# Reading the interface of a minibinder against FMP46

The starting design was a 63-residue minibinder with a short strand and three helices, modelled against the putative mitochondrial redox protein FMP46 from Kluyveromyces.

Target: MSMFKTIQFQPRVVTLFTHKLESSHAQNLLTALKSNHKNKINIEICQKFPTRDQLEYLAKIDKPDLMEQIPKTESLLKKAAEDPLFGSPLQKCVENGSWNKQTSLWVDWEKAVLGTTVQSLKEKWLPKN

Starting binder: QRVRIFEYSDGSDRLYRQAKNRIKAAKNPEEAARILREARKILSASFFYFALILARERFRRQQ

This is the structural model for those sequences.
């Protein structure tokens, strides 16, 4: 347990899953993430649909907020991990109805929190004094 | 600047599967930690964090 602790304190990573980085919803989330001046942060921009392992984990930590982005989460988790949907381009997932085009998904893997709005970042991710 | 932005790279799933298998075969937490330090250099952030989760869970149950 403690052996892994120093690895966990490497630069924090937030993944922003978005089909369109230039969209207002993606840019609003990115701006909010960038406003964190106290901590070093790495932001990963991902334009690929989560893997099945990732989807399963995300559903475990916050299924309601995940389903705002991926409404069909429960049926998609019934697919085999090799299904071409997993890891596929998010623009194609918008076209086939697997990805909500009105939102983007931010994930802080270390804190095990996620959301689709700037408000959710303020509530779950930013420090509260 | 305290913010670094980078894009998800193709091929990370294969590299993650390789790291996952090495962590499953690790004999002790020190070996898994070495695997993770190497994997951090090559895996995307999302996959690296998954490898870290797997290692933590595997050795929690070995106790």
């Amino acid at each position: 347990m403690s052996m892994f602790k120093t690895i966990q304190f490497q630069p924090r990573v937030v993944t922003l899953f978005t089909h369109k980085l230039e969209s207002s919803h993606a840019q609003n989330l990115l701006t909010a993430l960038k406003s964190n001046h106290k901590n070093k942060i790495n932001i990963e921009i991902c334009q690929k649909f989560p893997t099945r392992d990732q989807l399963e984990y995300l559903a475990k930590i916050d299924k309601p907020d995940l389903m705002e982005q991926i409404p069909k989460t429960e049926s998609l988790l019934k697919k085999a991990a090799e299904d071409p949907l997993f890891g596929s381009p998010l623009q194609k997932c918008v076209e086939n109805g697997s990805w909500n085009k009105q939102t983007s998904l931010w994930v802080d893997w270390e804190k095990a929190v996620l959301g689709t709005t700037v408000q959710s970042l303020k509530e779950k991710w930013l420090p509260k004094n | 600047q305290r913010v670094r932005i980078f894009e998800y790279s193709d091929g990370s799933d294969r590299l993650y599967r390789q790291a996952k298998n090495r962590i499953k075969a690790a004999k002790n937490p020190e070996e898994a930690a070495r695997i993770l330090r190497e994997a951090r250099k090559i895996l995307s952030a999302s996959f690296f964090y998954f490898a870290l989760i797997l290692a933590r869970e595997r050795f929690r149950r070995q106790q």

The binder's strand and the loop after it ran along the target's I41 to I45, joined by backbone hydrogen bonds. Its second and third helices gathered around the target's F4 and I7, and the third also lay across the target's D53, Q54, Y57 and W109. The structures were computed, as was every verdict on binding, with nothing measured in a lab.

Each trial applied one or more swaps to the best binder so far, called the reference.

## The second helix and the strand pairing

Trial 1 was E7->W + R40->Y. The binder's E7 only grazed target I45, while R40 lay against target Q10 and hydrogen-bonded to it. Predicted affinity stayed about level, and the start remained the reference. W7 reached the target's L21, I45 and Q47, and Y40 kept the contact with Q10 without the hydrogen bond. The added surface may have offset that loss, or neither may have mattered much.

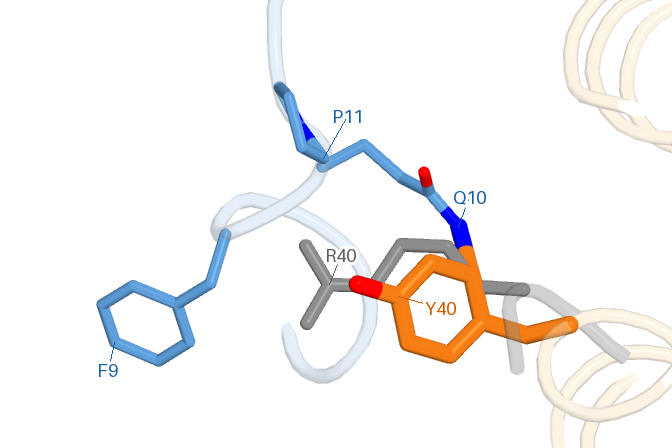
R40->Y beside target F9, Q10 and P11, with the old side chain gray, the new one orange and target residues blue. Throughout, dashed lines are the polar contacts of just the one model drawn; the text follows the consensus of the predictions, so the two can differ.

In trial 2, R4->K + R37->F, the old R4 had paired through its backbone with target I41 and I43, and R37 had rested on target I7. The prediction hardly moved, so neither swap was kept. K4 made the same hydrogen bonds, as expected for bonds that need no side chain. F37 found no lasting partner, suggesting that the contact with I7 was dispensable, although new contacts with target H37 and T15 could have compensated.

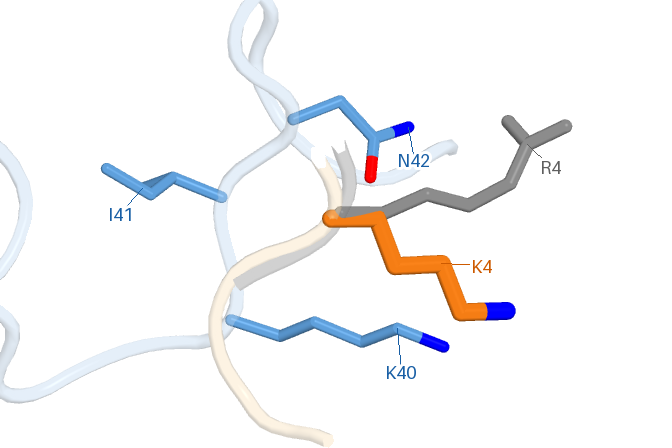
R4->K next to target K40, I41 and N42.

Trial 3 combined F6->N + E7->Y. F6 had covered target N42, I43 and E44 and made backbone bonds to I43 and I45, while E7 had just brushed I45. The result was a predicted tie, leaving the reference in place. N6 preserved the backbone bonds but lost the ring's contacts, and Y7 settled against target L21 and I45. For a second time, an aromatic at position 7 added contact without an evident net benefit.

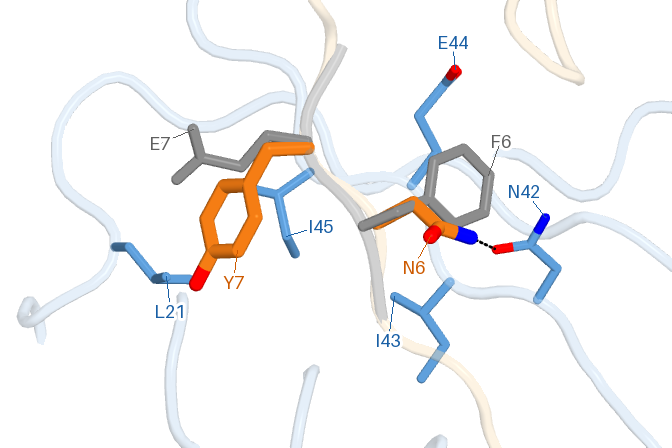
F6->N + E7->Y with target L21, N42, I43, E44 and I45.

Trial 4 made L36->Y + R37->G in the second helix, where L36 touched target F4 and I7 and R37 touched I7. This variant was a poorer predicted binder and was dropped. Its placement on the target was too uncertain to read contacts from. Tyrosine may have crowded a site suited to leucine, and glycine tends to weaken helices, but the trial could not separate those possibilities.

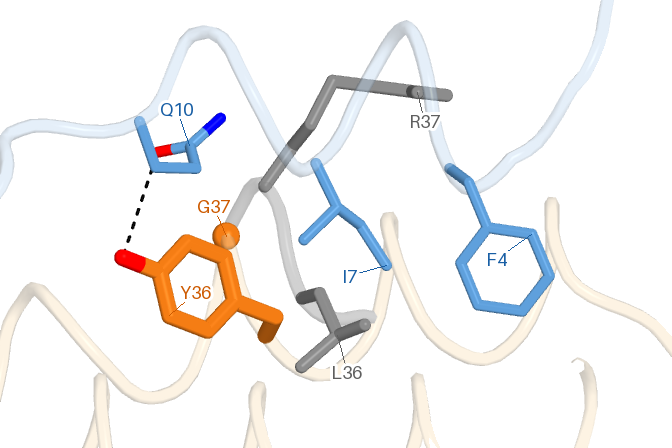
L36->Y + R37->G near target F4, I7 and Q10.

Trial 5 paired F6->V + I53->V, replacing the ring over target N42, I43 and E44 and the isoleucine against target Y57. It came out roughly even in the prediction and was not carried forward. V6 still reached N42 and E44 and held the backbone bonds, whereas V53 no longer reliably met the target. Neither position seemed to need its full bulk.

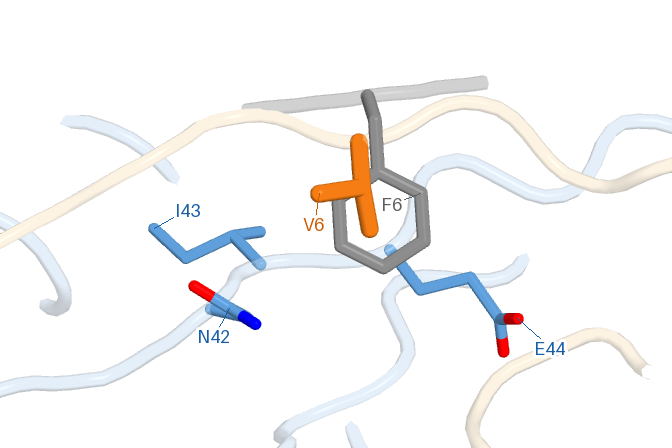
F6->V beside target N42, I43 and E44.

## The third helix and the loop after the strand

Trial 6 was Y8->M + Y49->F. Y8 lay along target E44, C46 and K48, with a backbone bond to I45. Y49 touched target W109 and E110 and hydrogen-bonded to the W109 backbone. The pair gave a predicted gain and became the reference. M8 kept E44, C46 and the backbone bond, while F49 stayed on W109 without a hydrogen bond. Both swaps removed a hydroxyl, which is costly to bury unless well paired. That might explain the gain, but neither swap was tested alone.

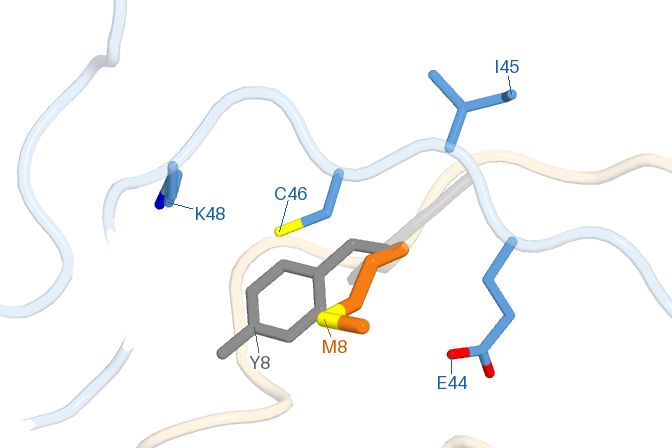
Y8->M with target E44, I45, C46 and K48.

Trial 7 changed one residue, F50->M, whose ring sat among target D53, Q54, Y57 and W109. Predicted affinity increased sharply, and this became the reference. M50 touched the same residues, and the neighboring binder F49 picked up target F9. The list of partners therefore explained little. Plausibly, flexible methionine fitted a space that a rigid ring filled awkwardly, letting the helix seat better.

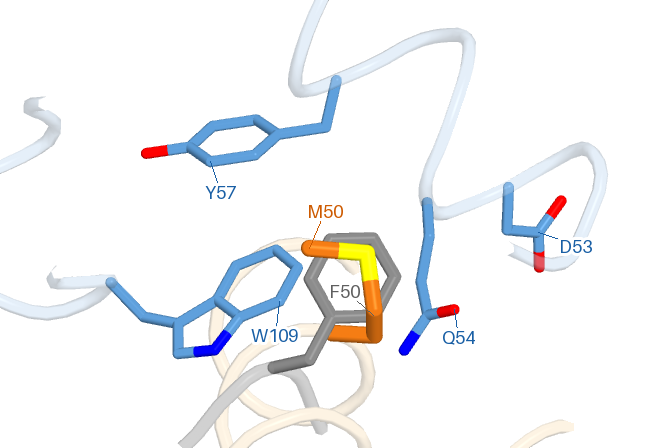
F50->M among target D53, Q54, Y57 and W109.

Trial 8 tried M8->R + F48->L. M8 had been against target E44 and C46, and F48 against target I7 and F9. The variant fell behind in the prediction and was set aside. R8 kept C46 and the backbone bond to I45 but lost E44, despite their opposite charges. L48 retained only F9. Either a positive charge near target K48 or thinner hydrophobic cover over I7 could have been responsible.

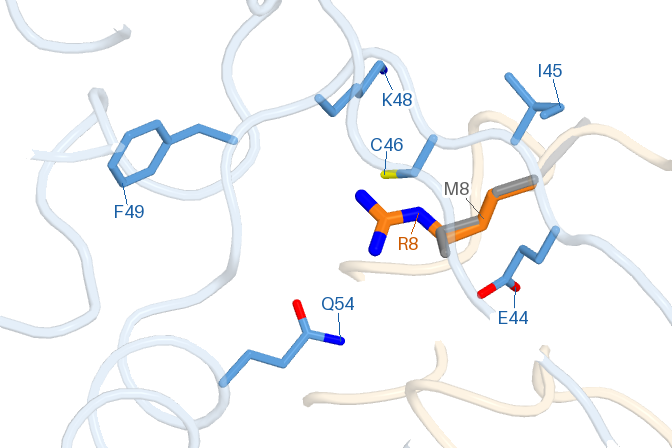
M8->R with target E44, I45, C46, K48, F49 and Q54.

## Helix contacts around target D53 and F4

In trial 9, Y16->L + L52->I, the old Y16 hydrogen-bonded to target D53 and L52 leaned on target F4. A large predicted loss followed, so the reference stood. L16 had no persistent target contact, and I52 only skimmed F4, I7 and Q8. Leucine cannot replace a hydroxyl's bond to a carboxylate, and isoleucine branches closer to the backbone than leucine, changing its fit in a helix. Both were plausible causes, and their shares remained unknown.

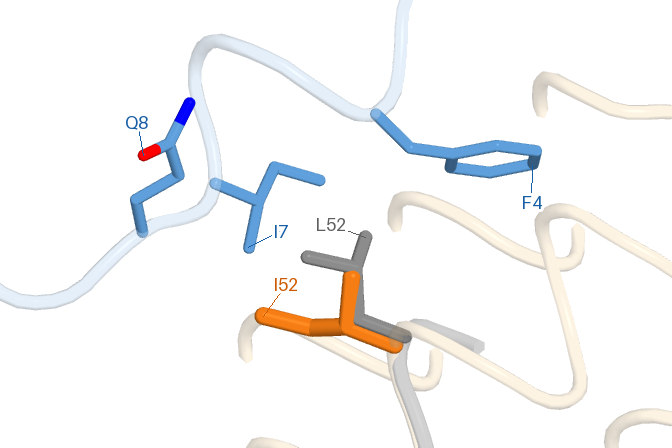
L52->I facing target F4, I7 and Q8.

## Along the strand to the N-terminus

Trial 10 was I5->H, at a strand position touching target I43 and I45. Predicted affinity decreased, and isoleucine stayed. H5 reached only I45. The backbone bond from binder R4 to target I41 also disappeared, along with binder E7's contact with I45 and binder F49's with target F9. Isoleucine favors strands and matches those nonpolar neighbors, so a polar ring probably loosened the pairing.

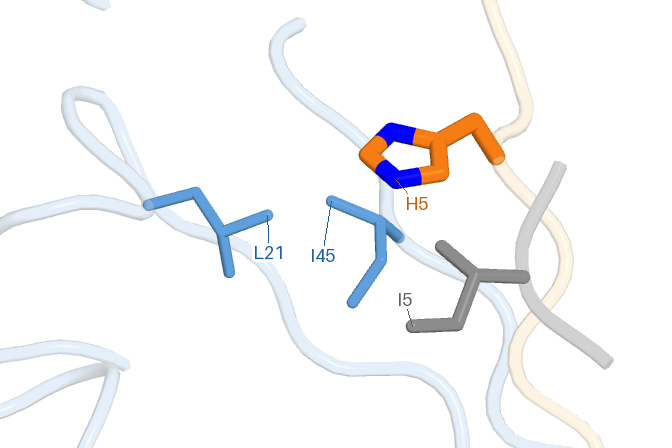
I5->H near target L21 and I45, with the old binder laid onto the new pose.

Trial 11 put the same residue next door with F6->H. In this reference, F6 touched target N42 and E44 and made backbone bonds to I43 and I45. Predicted binding was essentially unchanged, and the swap was not adopted. H6 kept those bonds and the E44 contact. Neighboring side chains in an extended chain point opposite ways, and this one faced polar residues, which likely made histidine acceptable.

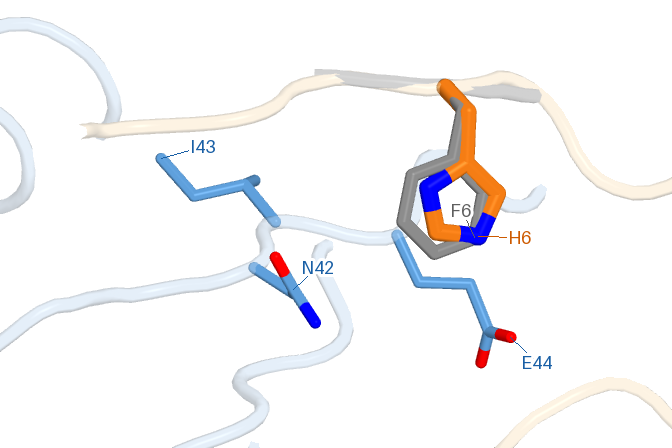
F6->H beside target N42, I43 and E44.

Trial 12, F6->A + E30->A, cut back the same ring over target N42 and E44, together with a glutamate touching target M3. There was no real predicted gain or loss, and the reference held. A6 retained only its backbone bonds, while A30 still touched M3. With asparagine, valine, histidine and alanine all tolerated, position 6 appeared to contribute mainly through its backbone.

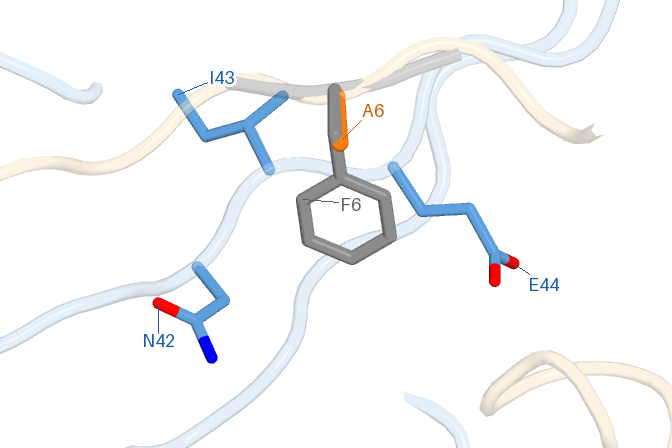
F6->A with target N42, I43 and E44.

Trial 13 was Q1->N + D13->I. Both old residues were marginal to the interface, Q1 brushing target K40 and D13 brushing target T51. The design came out ahead in the prediction and became the reference. N1 hydrogen-bonded to the backbone of target K34 and I41, while I13 had no consistent partner.

The strand also slid along the target by about two residues. Binder R2 now paired with target I43 and binder R4 with target I45, and binder V3 left target K34 and I41 to lie on I43 and I45. N1 may have anchored a more favorable register, though an indirect effect of I13 could not be excluded.

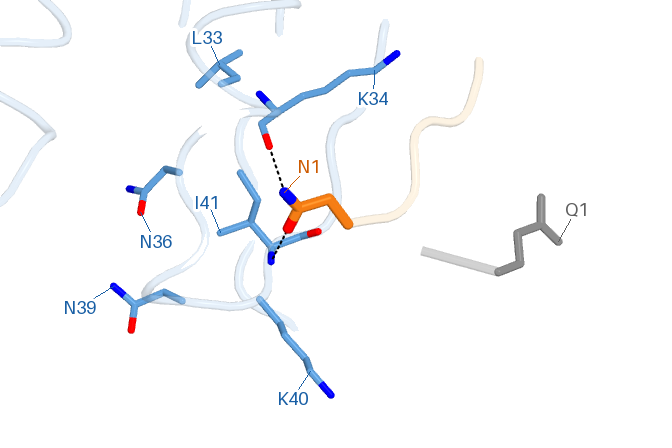
Q1->N with target L33, K34, N36, N39, K40 and I41, the old binder laid onto the new pose.

## The third helix at target Y57

Trial 14 tested I53->V by itself, shortening the side chain against target Y57. Predicted affinity was about the same, so I53 remained. This time V53 did reach Y57, and binder V3 and F47 gained contacts with target L30 and Q54 respectively. Together with trial 5, this suggested that the extra carbon mattered little.

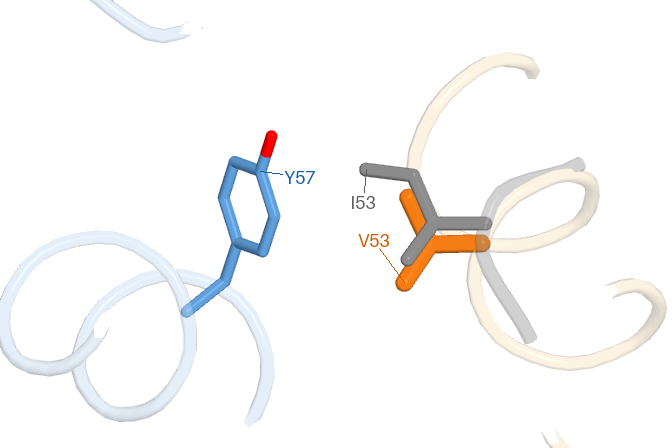
I53->V against target Y57.

Trial 15 was M50->Y, replacing the methionine among target D53, Q54, Y57 and W109. It was a much poorer predicted binder, and M50 was retained. Y50 touched D53 and Y57 but lost Q54 and W109, and binder Y16 no longer rested against D53. Both phenylalanine and tyrosine had now fared far worse than methionine, supporting the inference that an aromatic ring fitted this site badly.

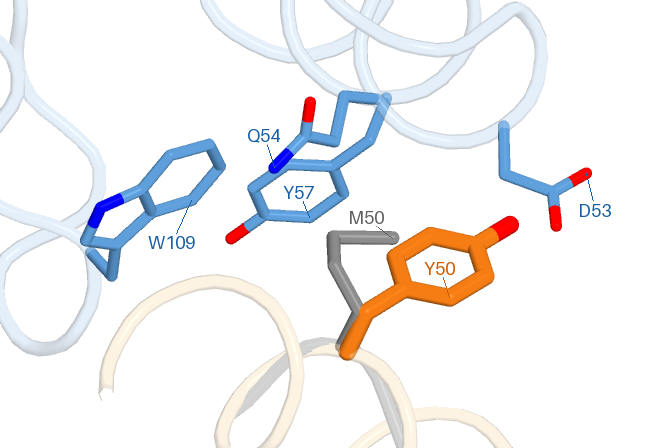
M50->Y among target D53, Q54, Y57 and W109.

## The strand and the loop before the third helix

Trial 16 combined V3->I + S44->I. V3 lay on target I43 and I45, and binder S44 made only glancing contact with target E44. The outcome was a predicted loss, and neither swap was kept. I44 settled against E44, while I3 sat on target K34, I41 and I43, as V3 had originally. Binder N1 lost its hydrogen bonds and binder R4 paired with target I41 again. The strand had apparently slipped back to its earlier register, a likely reason for the loss, although either swap might have prompted it.

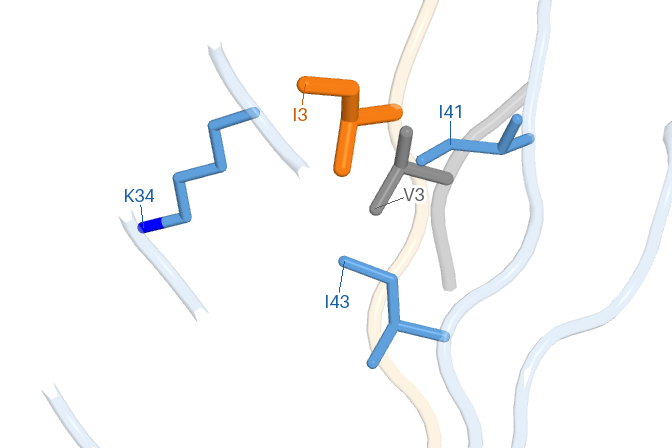
V3->I with target K34, I41 and I43, the old binder laid onto the new pose.

## What FMP46 wants from a binder

The best design was the reference from trial 13, carrying Q1->N + Y8->M + D13->I + Y49->F + F50->M. It came out far ahead of the start in predicted binding, with a confidently modelled interface.

Final binder: NRVRIFEMSDGSIRLYRQAKNRIKAAKNPEEAARILREARKILSASFFFMALILARERFRRQQ

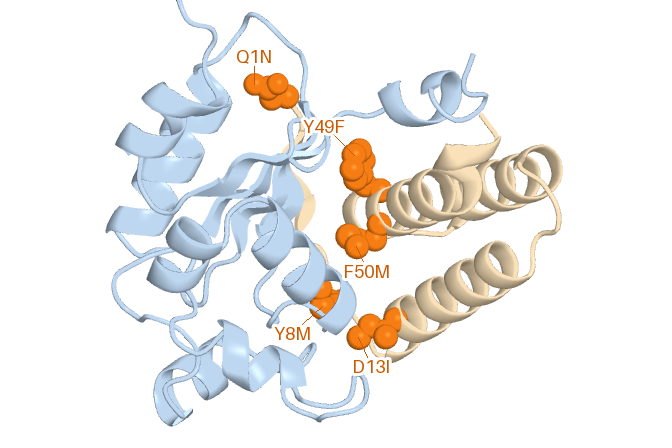
The final complex, with the target pale blue, the binder pale orange and side chains that differ from the start as orange spheres.

The predictions most clearly favored methionine over an aromatic ring at binder position 50, among target D53, Q54, Y57 and W109. They also favored backbone pairing along target I41 to I45, with a nonpolar isoleucine at binder position 5 and, less certainly, N1 and V3 holding the shifted register.

Evidence from paired swaps favored hydrophobic L36, F48 and L52 in the binder around target F4 and I7, a hydrogen-bonding Y16 toward target D53, and nonpolar M8 and F49. Binder position 6 accepted varied side chains and position 53 accepted valine, while aromatics at position 7 brought no apparent benefit.

The predictions argued against phenylalanine or tyrosine at binder position 50 and histidine at position 5. They also disfavored, as pairs, Y16->L + L52->I most strongly, followed by L36->Y + R37->G, M8->R + F48->L and V3->I + S44->I.